# Review of a minibinder against a Nocardia phosphopantetheine-binding protein

The binder covers a mostly helical surface on a phosphopantetheine-binding protein from an unclassified Nocardia. A serine sits beside a nonpolar patch of methionine, leucine and phenylalanine, with charged residues around the rim. All structures and binding outcomes here are computed predictions, and none comes from an experiment.

The target sequence, possibly one domain of the protein: MYEAQDESVAAAADRWTIEDLRNAAAKALGFATWSLPDDADLFEHGLDSLRMMRLAGALRAGGYDVPLRVLAETPTLAAWFEIIRESGEQR

The starting design, an 88-residue minibinder: SKKERLEIELELFEIFFKFAIEMPRGKPSEELLDKLISEYNEYADKIDEEIRELLKKFIELAKEGNPENVKEKLDIIDEIYEKILEKQ

Backbone model:
Amino acid sequence: MYEAQDESVAAAADRWTIEDLRNAAAKALGFATWSLPDDADLFEHGLDSLRMMRLAGALRAGGYDVPLRVLAETPTLAAWFEIIRESGEQR
Amino acid sequence: SKKERLEIELELFEIFFKFAIEMPRGKPSEELLDKLISEYNEYADKIDEEIRELLKKFIELAKEGNPENVKEKLDIIDEIYEKILEKQ
């Protein structure tokens, strides 16, 4: 039992992966699983103002303070993941 | 009550944010703008002054119909949301 336990504990503070973002989006949209392309326009797939607010809250809980304006301007996981990556670089 | 005021502010915010989201995807309907104005007028005296003034400014920008002030309207959305978050 050499490294998995330590890496699992240390990863709790690590930057979100695309899978983490997909899971948060699925939860906000009420999907059991994520099946959309990462460049899909989420407002065409059930994202609305309330669900966006919930998703922004989930991002904030994960350490990412992304303004609603920025999320709304490019409403895709691909664009949001780039923002998350940039935020993590400045930490 | 504080809870009742926050609920009104969140309900108003949601309608205004819906309008703001529709701007980049084409013009929002006249019906949505009319609803914005009607809800504002009904509840303006039941919310915090800072949020009321921001919503009023949003309406003024929305009535102008100038697509160049989309960023201003979204900045207002961000400011209102942050003020609501401060109350949690």
């Amino acid at each position: 039992m050499y490294e998995a336990q330590d890496e699992s504990v240390a990863a709790a503070a690590d930057r979100w992966t695309i899978e983490d973002l997909r899971n948060a989006a699925a939860k906000a949209l009420g999907f059991a699983t994520w099946s959309l392309p990462d460049d899909a326009d989420l407002f065409e797939h059930g994202l609305d103002s309330l669900r966006m607010m919930r998703l922004a809250g989930a991002l904030r809980a994960g350490g990412y303070d992304v303004p609603l304006r920025v999320l709304a301007e490019t409403p895709t996981l691909a664009a949001w993941f780039e923002i998350i990556r940039e935020s993590g670089e400045q930490r | 009550s504080k809870k009742e005021r926050l609920e009104i502010e969140l309900e108003l915010f949601e309608i205004f944010f819906k309008f703001a989201i529709e701007m980049p995807r084409g013009k929002p309907s006249e019906e949505l703008l009319d609803k914005l104005i009607s809800e504002y007028n009904e509840y303006a005296d039941k919310i915090d002054e800072e949020i009321r003034e921001l919503l009023k400014k949003f309406i003024e920008l929305a009535k102008e119909g100038n697509p160049e002030n989309v960023k201003e309207k979204l900045d207002i959305i961000d400011e209102i949301y942050e003020k609501i978050l401060e109350k949690q």

Two binder helices form the starting interface. On helix 1, F13, F17 and I21 cover target F43, S49, M52, M53 and L68, while R25 pairs with target D41. On helix 4, L74, D75 and D78 gather around target R69, Y81 joins the nonpolar patch, and E82 pairs with target R60. Mutations are always in the binder, and each variant is made from and compared with the baseline, the best design so far.

1. R25K with Y81L has a strongly negative predicted effect. In the baseline, R25 forms a salt bridge with target D41 and leans on target F43, while Y81 covers target M53 and L68. Lysine keeps the charge but lacks arginine's flat tip, and leucine gives up the aromatic ring. The variant cannot be placed reliably on the target, and either mutation could be responsible.

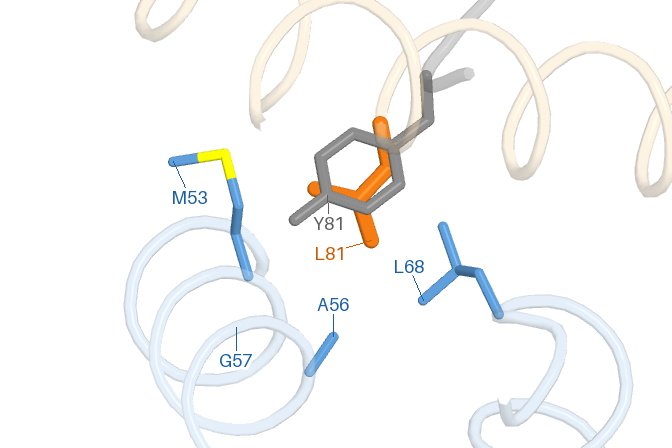
Y81L near target M53, A56, G57 and L68, with the old side chain gray, the new one orange and target residues blue. Dashes in these pictures mark polar contacts in a single prediction; the text goes by what most predictions agree on, which may be fewer bonds.

2. For Y81M alone, the predicted effect is also strongly negative. Methionine is nonpolar like target M53 and L68, yet no dependable binding arrangement emerges. Greasiness therefore seems insufficient here, and tyrosine's broad, rigid ring or its hydroxyl probably matters.

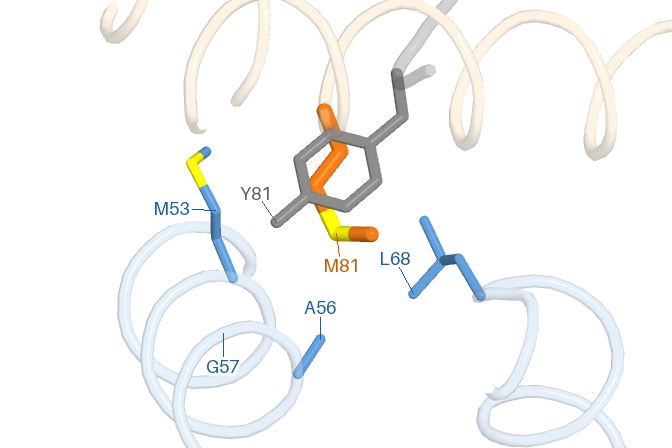
Y81M beside target M53, A56, G57 and L68.

3. Combining F13Y with R25K is strongly negative in the prediction. Baseline F13 rests against target M53 and L68, where an added hydroxyl might be buried without a partner. Lysine could also weaken the hold of position 25 on target D41 and F43. The modelled complex is too uncertain to separate these explanations.

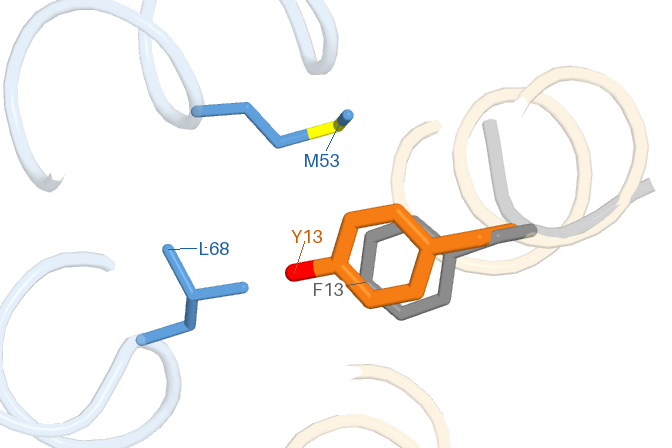
F13Y, laid onto the earlier design's pose, with target M53 and L68.

4. F17L and D78Y together give a large negative predicted effect. F17 lies on target S49, M52 and L68. D78 hydrogen-bonds to the backbone of target L68 and R69 and pairs with the latter's charge, roles that a bulky, neutral tyrosine is unlikely to fill. The variant has no trustworthy placement, and neither mutation is tested alone.

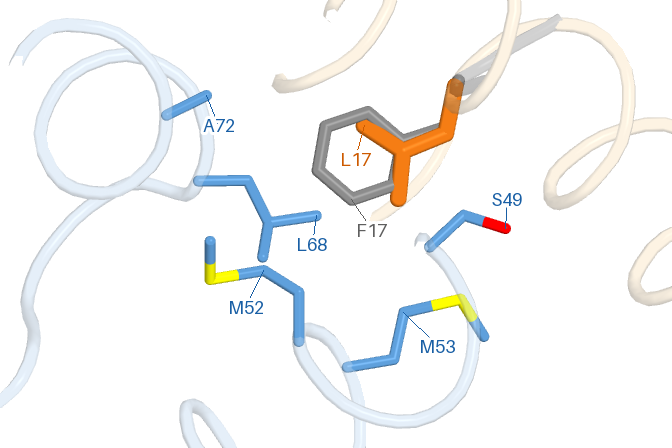
F17L, superimposed on the earlier design's pose, among target S49, M52, M53, L68 and A72.

5. The predicted effect of I21Q is strongly negative. Isoleucine on helix 1 fits against target F43 and S49, whereas the glutamine variant finds no convincing fit. A flexible, polar amide is plausibly a poor substitute for branched hydrocarbon beside that aromatic ring.

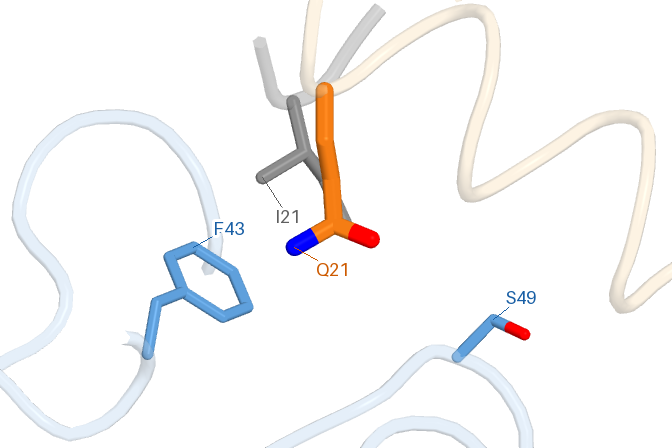
I21Q next to target F43 and S49.

6. K18Q has a positive predicted effect and becomes the baseline. Lysine only grazes target S49, but glutamine settles against it and hydrogen-bonds to both its side chain and its backbone. An amide can both donate and accept hydrogen bonds, which likely explains the gain. Elsewhere, binder E14 gains contact with target L50, and binder Y81 loses contact with target M53.

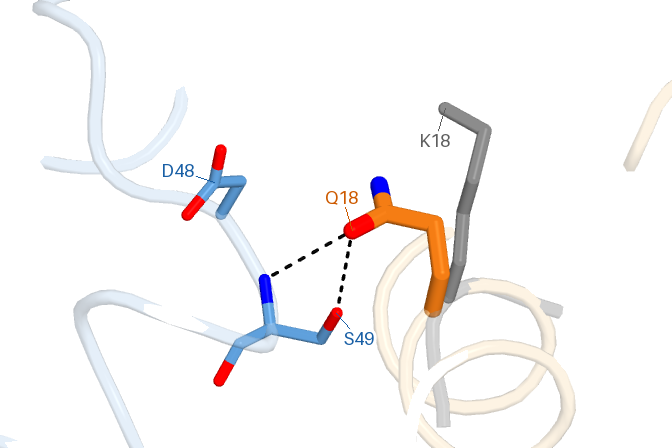
K18Q beside target D48 and S49.

7. With Q18M and E60K, the predicted effect is strongly negative. Methionine cannot reproduce the amide's hydrogen bonds to target S49, and the binder's position becomes uncertain. Binder E60, on helix 3, has no lasting target contact, so Q18M is the likelier cause, although the charge reversal may contribute.

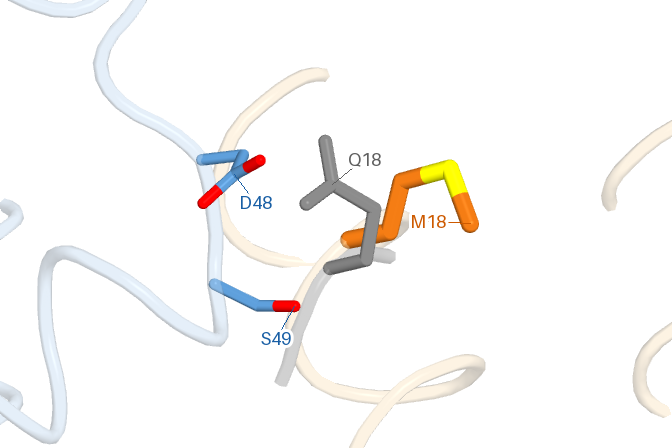
Q18M beside target D48 and S49.

8. K71R plus L74F is positive in the prediction, and both are carried forward. On helix 4, L74 contacts target R69 and E73, whereas F74 lies against target R69 and A72. R71 also reaches target R69, which lysine does not steadily touch. Flat arginine tips can stack with rings and, despite like charges, with each other, so either mutation may help.

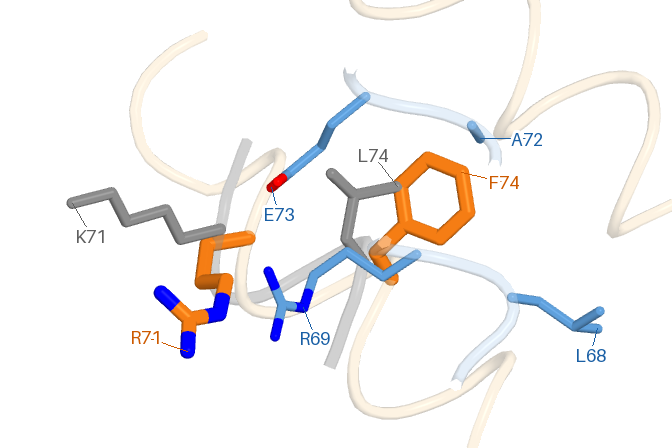
L74F and K71R with target L68, R69, A72 and E73.

9. P24N and D34N have a positive predicted effect and both enter the baseline. Proline makes no persistent target contact, while N24 brushes target A72 and E73. Position 34, on helix 2, stays out of the interface. These contacts explain little, though removing a proline may ease helix 1.

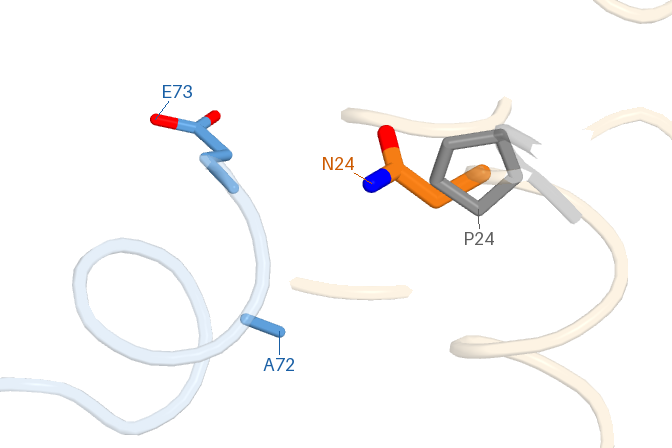
P24N near target A72 and E73.

10. For Q18R with D75E, the predicted effect is negative. Arginine merely skims target S49, giving up glutamine's hydrogen bonds, and E75 loses the faint contact of D75 with target R69. The loss at the serine looks the more important, but the mutations are not separated here.

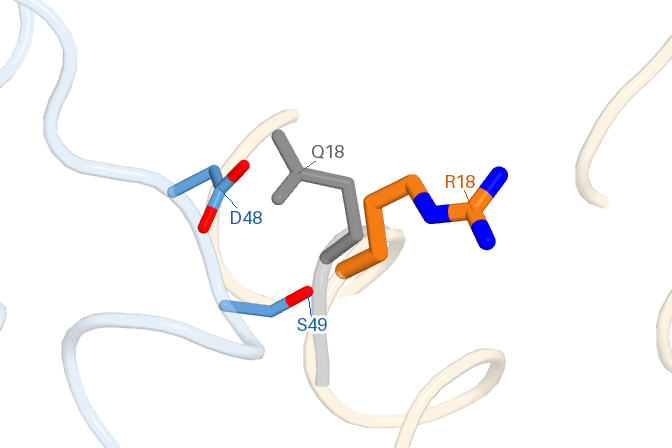
Q18R beside target D48 and S49.

11. F17I with F74E is strongly negative in the prediction, leaving no reliable complex. F17 sits among target S49, M52, M53 and L68, where isoleucine's branch close to the backbone may fit badly. Glutamate might pair with target R69, but it removes the ring that covers that residue and target A72. Either change could account for the result.

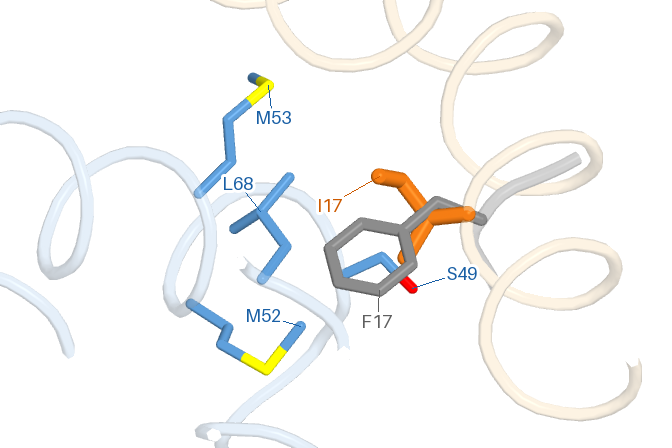
F17I among target S49, M52, M53 and L68.

12. R25H and E82K produce a negative predicted effect. Histidine still touches target F43 and reaches target P75, but the salt bridge to target D41 disappears. K82 loses glutamate's bridge to target R60 and forms none with nearby target D65. New hydrogen bonds from binder N24 and Y81 apparently do not repay the lost charge pairs.

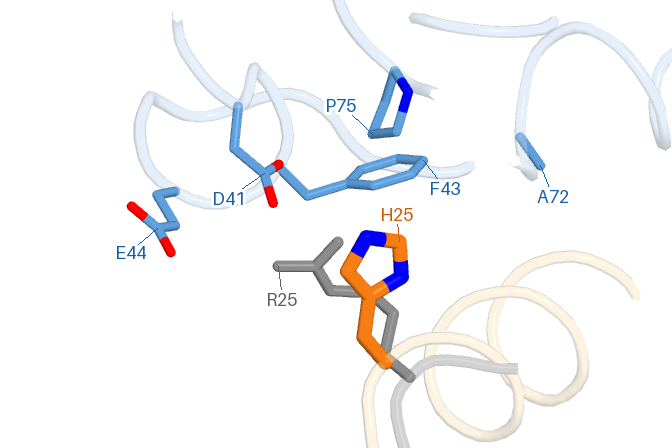
R25H with target D41, F43, E44, A72 and P75.

13. The predicted effect of I21W with R71Q is strongly negative. Tryptophan keeps target F43 and S49 and spreads onto target L47, D48, M52 and A72, while Q71 still meets target R69. However, binder Q18 loses its hydrogen bonds to target S49, and the backbone hydrogen bond between binder E14 and that serine also goes. The large ring may push helix 1 out of position, trading precise bonds for broader contact.

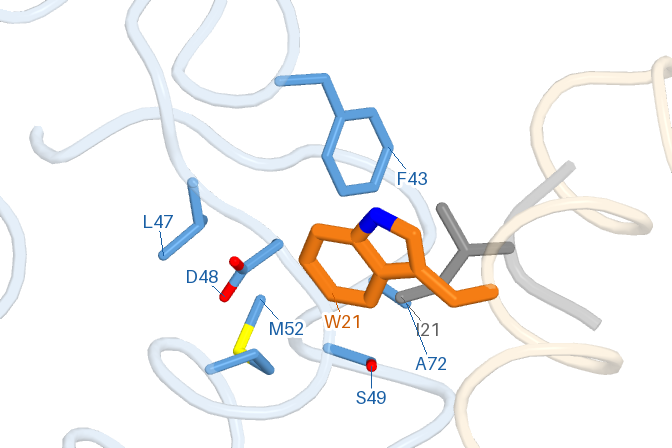
I21W among target F43, L47, D48, S49, M52 and A72.

14. F17L paired with D78G has a large negative predicted effect. Leucine retains target S49, M52 and M53 but loses target L68. Glycine gives up all of aspartate's contacts, including the hydrogen bonds to the backbone of target L68 and R69, and may also loosen helix 4. D78G makes the greater structural change and is the likelier cause.

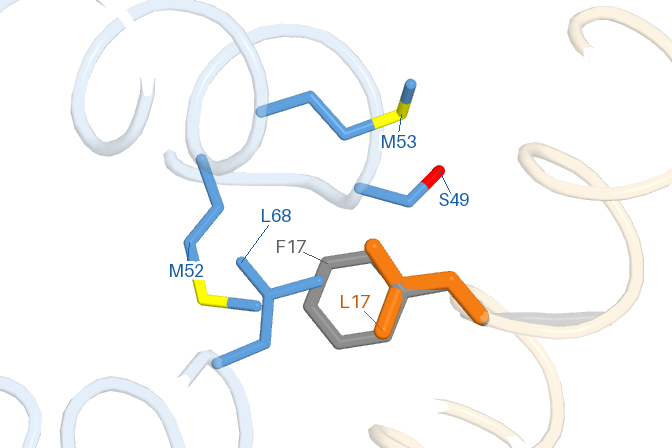
F17L among target S49, M52, M53 and L68.

15. E14I paired with F17L has a positive predicted effect, and both join the baseline. I14 keeps the backbone hydrogen bond to target S49 and extends its packing from target L50 to target S49 and M53. L17 contacts target S49, M52 and L68 but leaves target M53, which binder Y81 now touches again. Isoleucine plausibly suits this nonpolar surface better than a charged glutamate. Leucine is acceptable in this setting, which further implicates position 78 in variants 4 and 14.

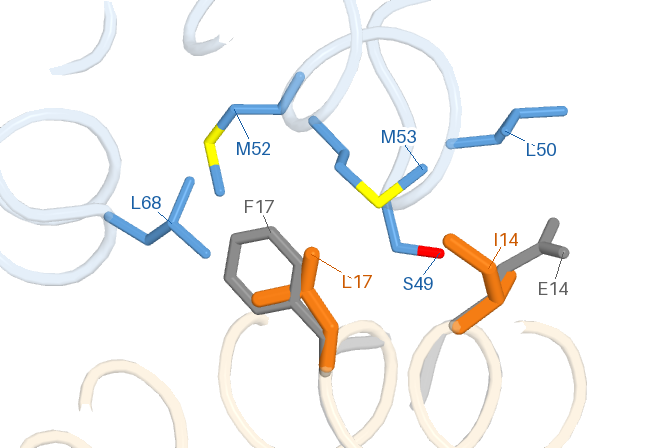
F17L and E14I with target S49, L50, M52, M53 and L68.

16. Q18K with D78K is strongly negative in the prediction. The mutations replace side chains that hydrogen-bond to target S49 and to the backbone of target L68 and R69, and no credible placement remains. The starting design docks with K18, so suspicion falls mainly on K78, which cannot accept hydrogen bonds and would bring positive charge toward target R69.

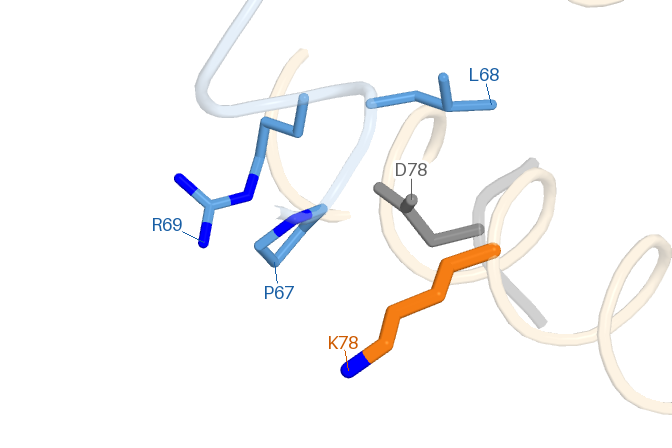
D78K, laid onto the earlier design's pose, with target P67, L68 and R69.

17. F74L alone has a negative predicted effect. Phenylalanine spans target L68, R69 and A72, while leucine reaches only the arginine. New salt bridges from binder R25 to target E44 and from binder D78 to target R69 do not compensate. This suggests that the ring's coverage contributes to the gain in variant 8.

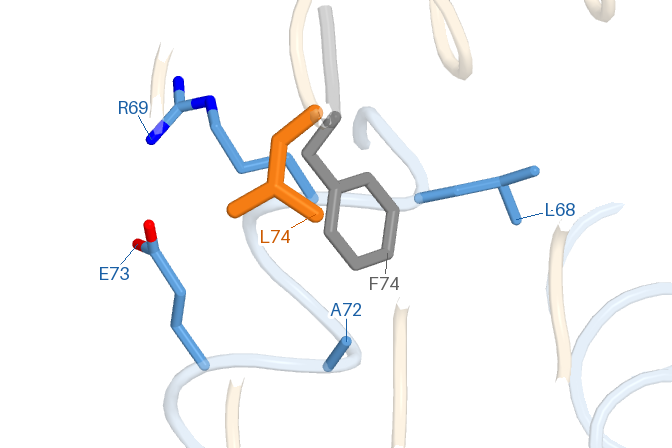
F74L beside target L68, R69, A72 and E73.

18. For D75E, the predicted effect is essentially neutral, and the baseline keeps aspartate. Its salt bridge with target R69 fades to a glancing contact with glutamate. That bridge thus appears dispensable, which points to Q18R as the main liability in variant 10.

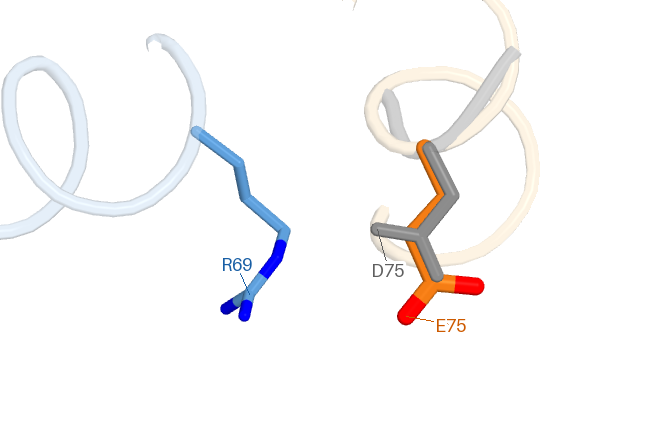
D75E next to target R69.

The best design is variant 15, which is predicted to bind far better than the start. It carries E14I, F17L, K18Q, P24N, D34N, K71R and L74F.

Its sequence: SKKERLEIELELFIIFLQFAIEMNRGKPSEELLNKLISEYNEYADKIDEEIRELLKKFIELAKEGNPENVREKFDIIDEIYEKILEKQ

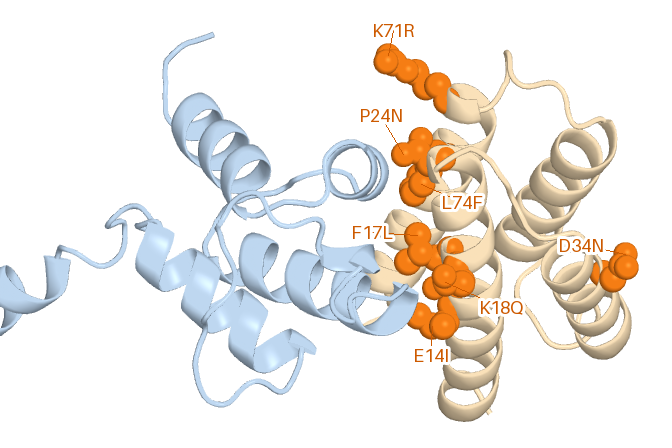
The whole final complex, with the target pale blue, the binder pale orange and side chains that differ from the start as orange spheres.

The predictions favor a binder that covers the target's nonpolar patch and makes precise hydrogen bonds on either side. On helix 1, the preferred cover is F13, I14, L17 and a compact, nonpolar I21, with an amide at position 18 for target S49. On helix 4, they favor aromatic rings at 74 and 81 and an aspartate at 78 for the backbone of target L68 and R69. At the rim, binder R25 and E82 complement target D41 and R60. Single mutations support the choices at 18, 21, 74 and 81, while the rest are inferred from paired changes.

The predictions argue against a polar or very bulky residue at 21, aliphatic replacements at 74 or 81, loss of the hydrogen bonds at 18 or 78, and removal of the charge pairs at 25 and 82 together. Position 75 accepts either acidic side chain.